Target, the protein-lysine methyltransferase METTL21D from Malassezia: MGPNFPEALAIAPQAPSTGADDVAWAHDSADDIAQYGIAGRIWESAFLVESYVHAPSTWTWDPPRTIVGAPQARTILELGSGVGTAGLTTAMALDTRQTHDLIVTDLPDVCPLLARNTRDFHREGVRVHVRPLAWGDQDAARRILHEFRPTHLLCSDLVYFPDLLAPLLHTLLDVTDRVPDAQVVIAYKIRSLTKEQPFWTALGVWFDMAWTQCSTGPDQPLAPFGSHASHFVHKPPCDAQGKPLDDFFVLVAHRKSHTLTWTRPSAPATLLSGMHMVDGLAVPGEGTDTFEWMILSSASDAYLH

Starting design, a 74-residue minibinder: SKEAEERFKMIKIEMLRKMLKKAAKLMDEGKTEEEIKKELFKIFKAIPKKYGDLSPSEVKKLKHFFERLVKMIL

Modelled complex:
């Protein structure tokens, strides 16, 4: 049985959508998709990440955008990097007055693609590292954390395979157990809400979540980032019929401090139900309404047209 | 009013949660998309009955929200 993708999900390469530069990480190809599967395609949330990190300086953010901008050193750990587009476009936005680390990760079999695409990356002060990291592999996470202390985790288009949702959460918890102040930045496109929602329910138990709003200039009101075509540096990605795709979101999450002492359930379904273990019993954690408010806003925009 | 807007948002959240729970159960049971849509429509229909003070404008907005949610779910 193959991946649990919606039937409408395109597997063909993206049309070229890069800026002025002809860089390896801005392109995918049918050959890369044949060799590396899903990881060989640039997925649509990468364009949302690009727009987030390269947005004009006149824009303001709620919550504040910290993955780029101010001249602090960043150590950015990207999960499920695939082609590397989201992480590398982020690295291109980093302030060159500081030294930064970007760690791009994927399955061991995908790491050759990342090595190829990062080979010619150059930006003063920015170091790029390729490391294998299968989600849920605590030893792989531990090896990375022995080398690096992430300030940010970057997740672009990772929430969709039901069998990978619990492993993904485990990796987020493994990293934030070690670096509890790290900010998690999640660029998300809804593809199958029913299959994807359990991840968000569970995440809200372990993490404080904020749904990113932006103002496009002085005196402009805050609006959900990703909700308008003008939020994208380029045109929003489109479906096969040329209609702009919708339901793009950036969520920012921080580990809840009281959960640092919690014991995780071993069973995936128990973890995804928002439980933690107390004296051998599964106990529900307190969640949040952030995801529901986000969905409410997205669905309600159809009424305004 | 702000109180009325907040109440309507909470009604929409109630409908969303019920729809997600029902859809997940029916998908696990192997129901077809058409069978799932039919059951979700019953959830929508019950909301105006439960909240008899919704205006015609609010019911229309709720129906559009419902239709959008069905697309997101399926």
């Amino acid at each position: 049985m193959g991946p649990n993708f919606p039937e409408a999900l395109a597997i063909a390469p993206q049309a070229p959508s890069t800026g002025a530069d002809d860089v390896a990480w801005a392109h995918d190809s049918a050959d890369d998709i044949a060799q590396y599967g899903i990881a060989g395609r640039i997925w649509e949330s990468a364009f949302l990440v690009e727009s987030y990190v390269h947005a004009p300086s006149t824009w303001t953010w709620d919550p504040p955008r910290t993955i780029v901008g101010a001249p602090q050193a960043r150590t950015i750990l990207e999960l499920g990097s695939g082609v590397g587009t989201a992480g590398l476009t982020t690295a291109m936005a980093l302030d060159t007055r500081q030294t930064h680390d970007l760690i791009v990760t994927d399955l061991p079999d995908v790491c050759p693609l990342l090595a190829r695409n990062t080979r010619d990356f150059h930006r003063e002060g920015v170091r790029v590292h390729v490391r294998p990291l299968a989600w849920g592999d605590q030893d792989a996470a531990r090896r990375i954390l022995h080398e690096f202390r992430p300030t940010h985790l970057l997740c672009s288009d990772l929430v969709y395979f039901p069998d990978l949702l619990a492993p993904l959460l485990h990796t987020l918890l493994d990293v934030t157990d070690r670096v509890p102040d790290a900010q998690v930045v999640i660029a998300y496109k809804i593809r199958s809400l029913t299959k994807e929602q359990p991840f968000w329910t569970a995440l809200g138990v372990w993490f404080d979540m904020a749904w990113t709003q932006c103002s496009t200039g002085p005196d402009q009101p805050l609006a959900p980032f990703g909700s308008h075509a003008s939020h994208f540096v380029h045109k929003p990605p489109c479906d096969a019929q040329g209609k702009p795709l919708d339901d793009f979101f950036v969520l920012v999450a921080h580990r809840k401090s009281h959960t640092l002492t919690w014991t995780r359930p071993s069973a995936p379904a128990t973890l995804l139900s928002g439980m933690h273990m107390v004296d051998g019993l599964a106990v529900p954690g307190e969640g949040t309404d952030t995801f529901e408010w986000m969905i409410l806003s997205s669905a309600s925009d159809a009424y305004l047209h | 009013s702000k109180e009325a807007e907040e109440r309507f948002k909470m009604i929409k959240i109630e409908m969303l949660r019920k729809m997600l729970k029902k859809a997940a159960k029916l998908m696990d049971e192997g129901k077809t998309e058409e069978e799932i849509k039919k059951e979700l429509f019953k959830i929508f229909k019950a909301i105006p009955k439960k909240y008899g003070d919704l205006s015609p404008s609010e019911v229309k907005k709720l129906k559009h929200f419902f239709e959008r949610l069905v697309k997101m779910i399926l």

The site combines a hydrophobic target surface (Leu193, Trp293, Ile295, Leu296, Ala299) with acidic patches at Asp289/Glu292 and Asp246/Asp247. The binder meets it with helices 1 and 3. Below, residues numbered up to 74 are the binder's, and higher numbers are the target's. All structures and outcomes are computed predictions, not measurements. Each round edits the best design so far, called the parent.

Round 1. Carrying L16P, the binder is predicted to bind more weakly than the parent. Leu16, in helix 1, rests against target Glu292 and Ile295. Proline meets Leu296 instead, the pose shifts, and binder Lys9, Phe65 and Arg68 lose packing. Lacking a backbone NH, proline may distort the helix.

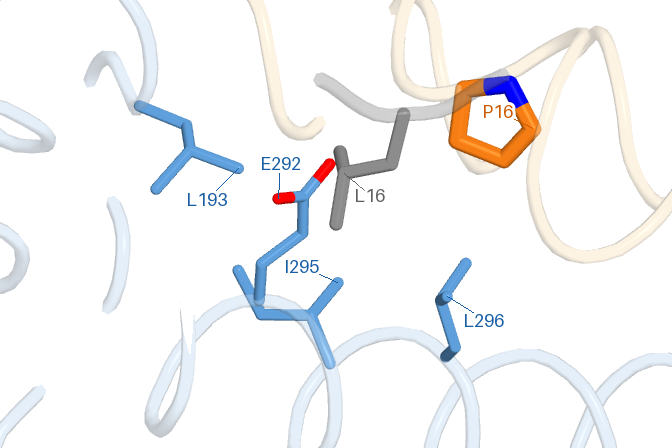
L16P near target Leu193, Glu292, Ile295 and Leu296, with the old side chain gray, the new one orange and target residues blue. Here and below, any dashes link polar atoms that lie close in one sampled model; the text follows the consensus of the predictions, so the two can differ.

Round 2. The K61E variant's predicted interaction gains strength, and it becomes the parent. Lys61, in helix 3, has no stable target contact, and glutamate only grazes Ser300. The contacts do not explain the gain.

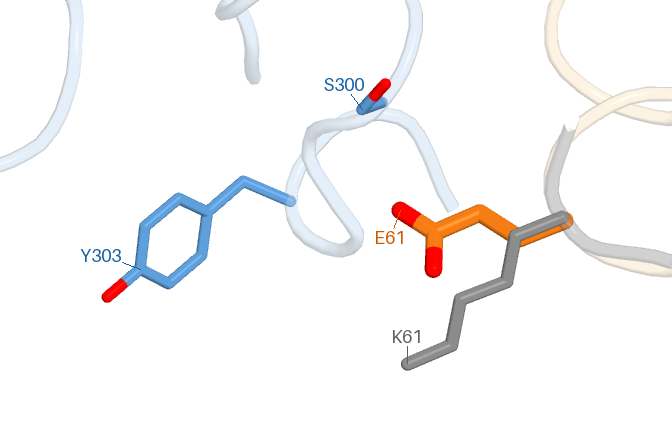
K61E with target Ser300 and Tyr303.

Round 3. As a result of R68M, predicted affinity decreases, and the parent stays. Arg68, in helix 3, forms salt bridges with target Asp246 and Asp247 and lies against Ala299. Methionine keeps only the Ala299 contact, suggesting that this acidic loop needs a positive partner.

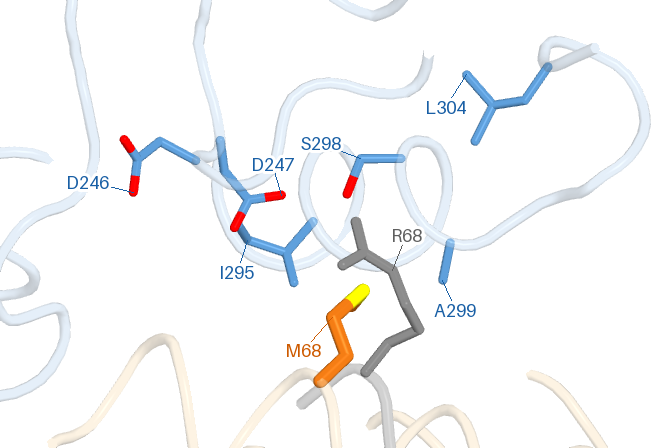
R68M with target Asp246, Asp247 and Ala299.

Round 4. Carrying R68L, the binder is predicted to be far weaker than the parent. Leucine touches target Asp246 and Ala299 but forms no salt bridge, and binder Leu16 loses Ile295. A branched hydrocarbon beside a carboxylate may shield it from water without compensation, which could explain why leucine fares worse than methionine.

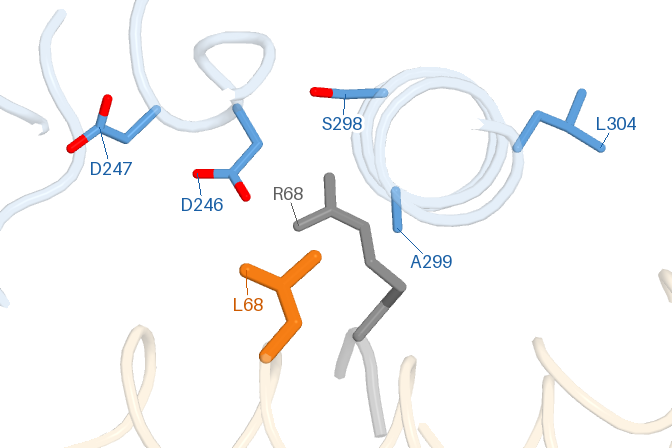
R68L with target Asp246, Asp247 and Ala299.

Round 5. The R68K variant's modelled interaction keeps about the strength of the parent, and the edit is not adopted. Lysine gives up target Asp246 and Asp247 but pairs with Asp301 and hydrogen-bonds to the Ala299 backbone. Together, the edits here suggest that a salt bridge matters more than which aspartate supplies it.

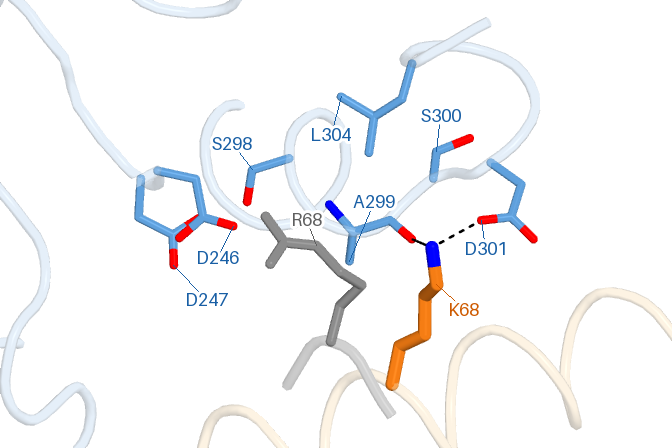
R68K with target Asp246, Asp247, Ala299 and Asp301.

Round 6. As a result of E61F, computed affinity decreases sharply, so Glu61 stays. Where glutamate hardly reaches the target, phenylalanine packs against Ser300 and Tyr303. Binder His64 also gains Tyr303, while Lys9 loses Leu296. The added packing brings no net benefit, and the contacts leave the size of the loss unexplained.

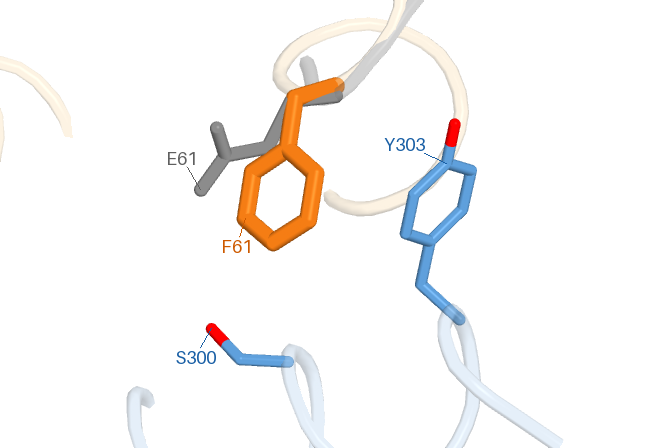
E61F with target Ser300 and Tyr303.

Round 7. Carrying L20I, the binder is expected to be weaker than the parent. Leu20, in helix 1, sits against target Leu193 and Gln197. Isoleucine keeps these and adds Thr194, but binder Met72 loses Ala299. Branching nearer the backbone may fit this helical position less well.

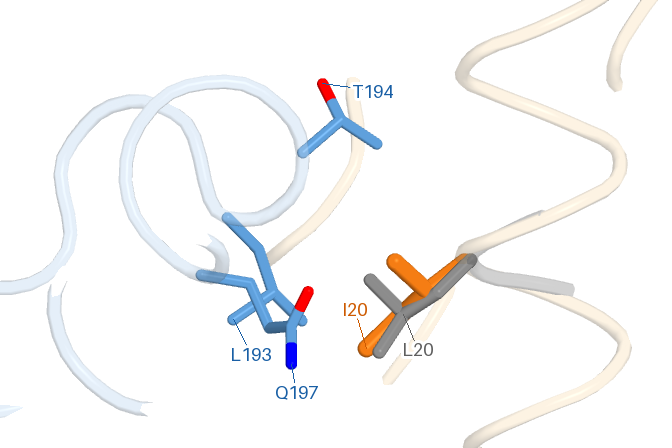
L20I with target Leu193, Thr194 and Gln197.

Round 8. The L69E variant's predicted interaction loses much of the parent's strength. Leu69, in helix 3, only brushes target Ile295. The variant cannot be placed reliably, so its contacts are unknown. A charge may be poorly tolerated beside this hydrophobic surface, or may disturb the binder's own fold.

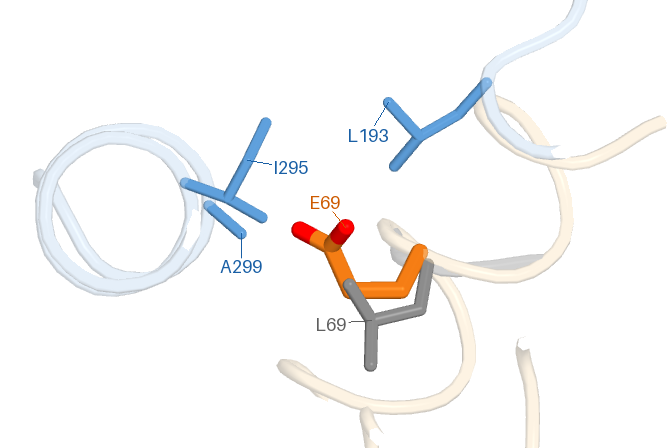
L69E laid onto the parent's pose, with target Leu193, Ile295 and Ala299.

Round 9. As a result of R17H, expected affinity decreases. Arg17, in helix 1, makes salt bridges to target Asp289 and Glu292, whereas histidine offers just a hydrogen bond to Glu292. Shorter and mostly neutral, it seems a poorer match for this acidic patch.

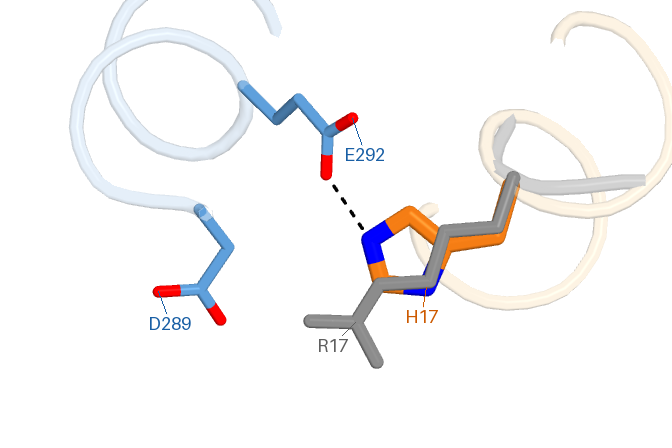
R17H with target Asp289 and Glu292.

Round 10. Carrying L16M, the binder is predicted to be weaker than the parent. Methionine retains leucine's contacts with target Glu292 and Ile295 and adds Leu296, while binder Met72 loses Ala299. The contacts give no clear cause, though ordering a more flexible side chain may carry a cost.

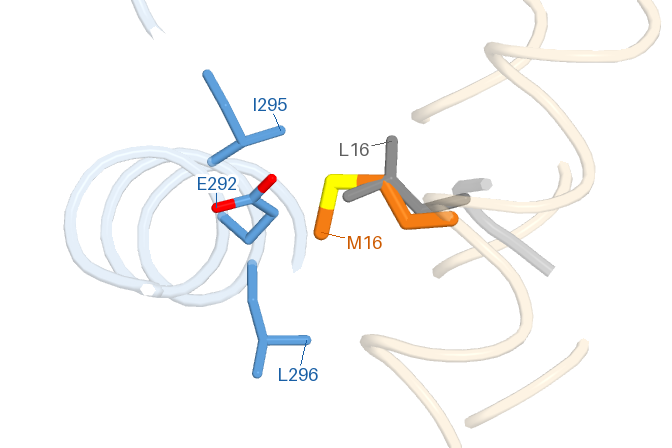
L16M with target Glu292, Ile295 and Leu296.

Round 11. The F65V variant's computed interaction gains strength, and the edit joins K61E in the parent. Phe65, in helix 3, lies on target Leu296 and Ala299, while the smaller valine meets Ser300. In helix 1, Leu16 gains Leu296 and Ile13 trades Trp293 for Asp289. Removing the ring may let the helices settle better, although some other packing is lost.

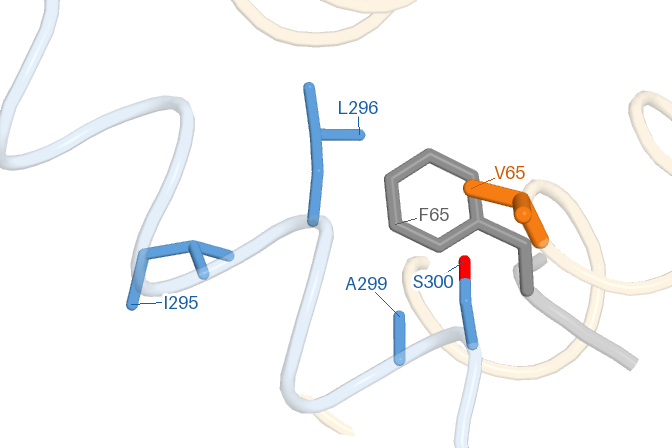
F65V with target Ile295, Leu296, Ala299 and Ser300.

Round 12. As a result of R17N, predicted affinity decreases against the new parent. The salt bridges to target Asp289 and Glu292 give way to a glancing contact with Glu292. Like histidine, asparagine is polar but appears to lack the necessary reach and charge.

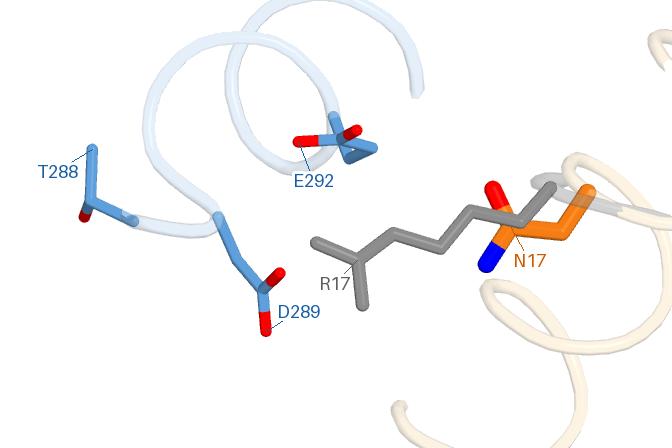
R17N with target Thr288, Asp289 and Glu292.

Round 13. Carrying R17A, the binder is expected to be much weaker than the parent. Alanine holds no lasting target contact, and binder Ile13 loses Asp289. Histidine and asparagine at least reach Glu292, which may be why their losses are milder.

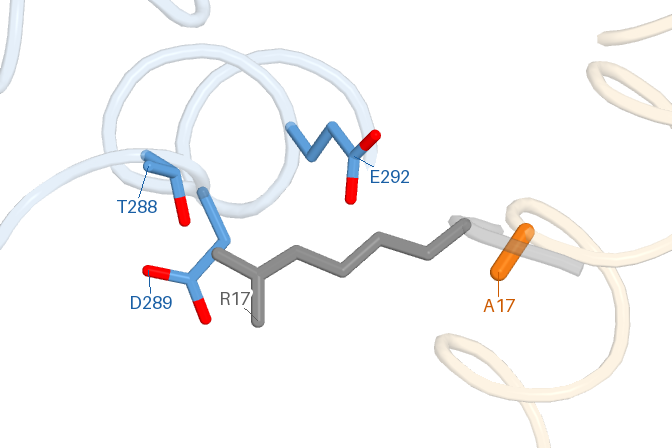
R17A with target Thr288, Asp289 and Glu292.

Round 14. The K9F variant's modelled interaction loses a great deal of strength against the parent. Lys9, in helix 1, leans on target Trp293. Phenylalanine keeps that contact and adds Leu296, but target Asp289 loses its packing with Ile13 and its salt bridge with Arg17. The ring may nudge the helix away from the acidic patch.

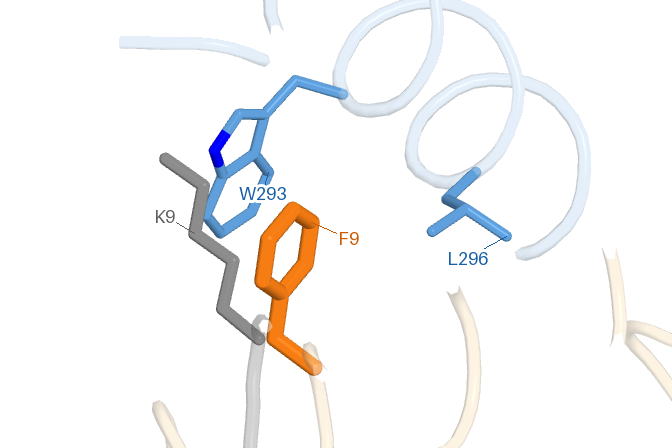
K9F with target Trp293 and Leu296.

Round 15. As a result of I13R, predicted affinity increases, and the edit is carried forward. Ile13, in helix 1, presents a nonpolar side chain to target Asp289, Glu292 and Leu296. Arginine forms salt bridges with Asp289 and Glu292 while packing along Trp293 and Leu296, and Arg17 gives up Asp289. A long chain with a charged tip seems to suit this border between hydrophobic and acidic surface.

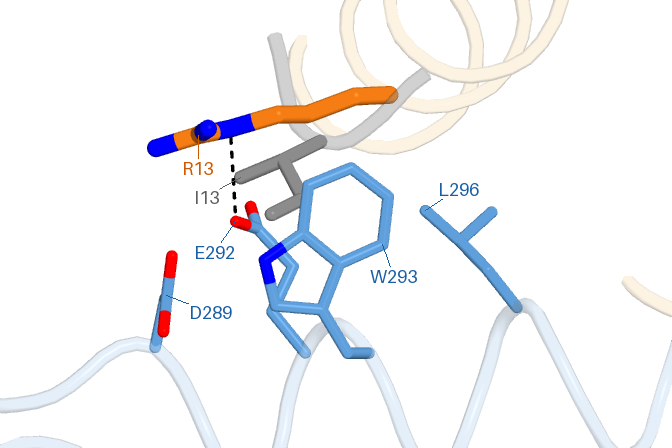
I13R with target Asp289, Glu292, Trp293 and Leu296.

Round 16. Carrying L74T, the binder is expected to bind about as well as the parent, which stays. The terminal Leu74 skims target Arg191 and Ser192, and threonine makes no persistent contact. Binder Ile73 loses a backbone hydrogen bond to Ser192, while Leu20 gains Gln197. The terminal side chain appears to contribute little.

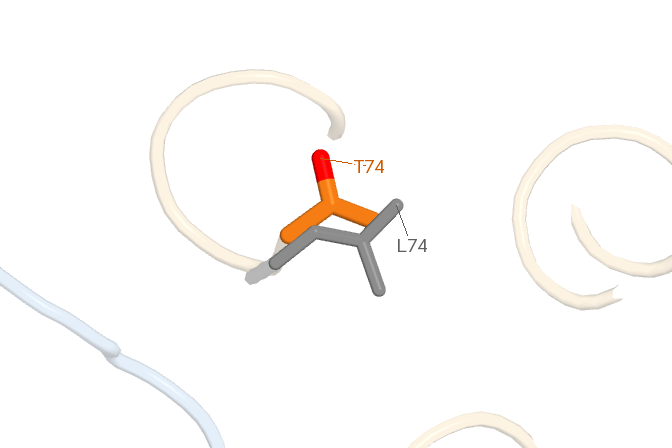
L74T, with no target residue close enough to be drawn.

Round 17. The H64N variant's predicted interaction keeps roughly the parent's strength, and His64 is retained. This helix 3 histidine only just reaches target Ala299, and asparagine has no regular partner, so there seems little to lose.

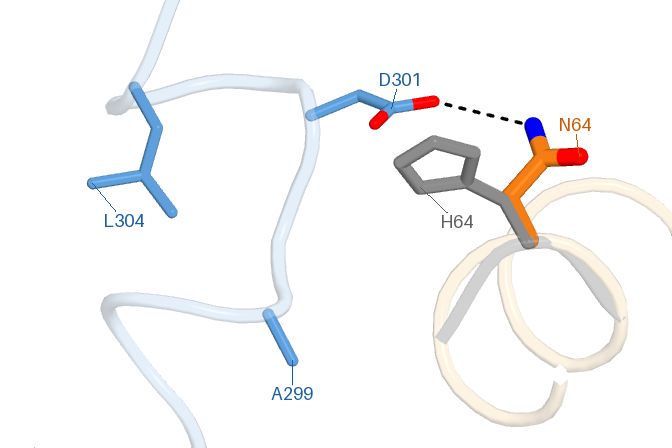
H64N with target Ala299, Asp301 and Leu304.

The best design overall is I13R+K61E+F65V. Its interface is modelled with confidence, and it is predicted to bind far better than the start.

Final sequence: SKEAEERFKMIKREMLRKMLKKAAKLMDEGKTEEEIKKELFKIFKAIPKKYGDLSPSEVKELKHVFERLVKMIL

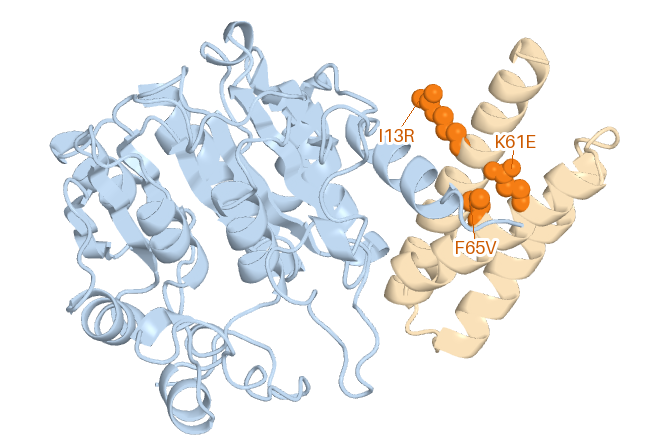
The final complex, with the target pale blue, the binder pale orange and the side chains changed by I13R+K61E+F65V as orange spheres.

The predictions favor long, positive side chains facing the target's acidic patches: arginine at binder positions 13 and 17 for Asp289 and Glu292, and at 68 either arginine for Asp246 and Asp247 or lysine for Asp301. On the hydrophobic surface they favor moderately sized aliphatic residues, with Leu16 on target Ile295 and Leu296, Leu20 on Leu193, and Val65 and Leu69 on Ala299. Lys9 is preferred beside target Trp293, and Glu61 is preferred for reasons the contacts do not show. Binder Met10, Met27, Met72 and Ile73 also make contact but are untested, while positions 64 and 74 tolerate the polar replacements tried.

The predictions disfavor neutral residues at 17 or 68, phenylalanine at 9, 61 or 65, proline at 16 and glutamate at 69. Even methionine at 16 and isoleucine at 20 lower predicted affinity, although each touches more of the target than leucine does.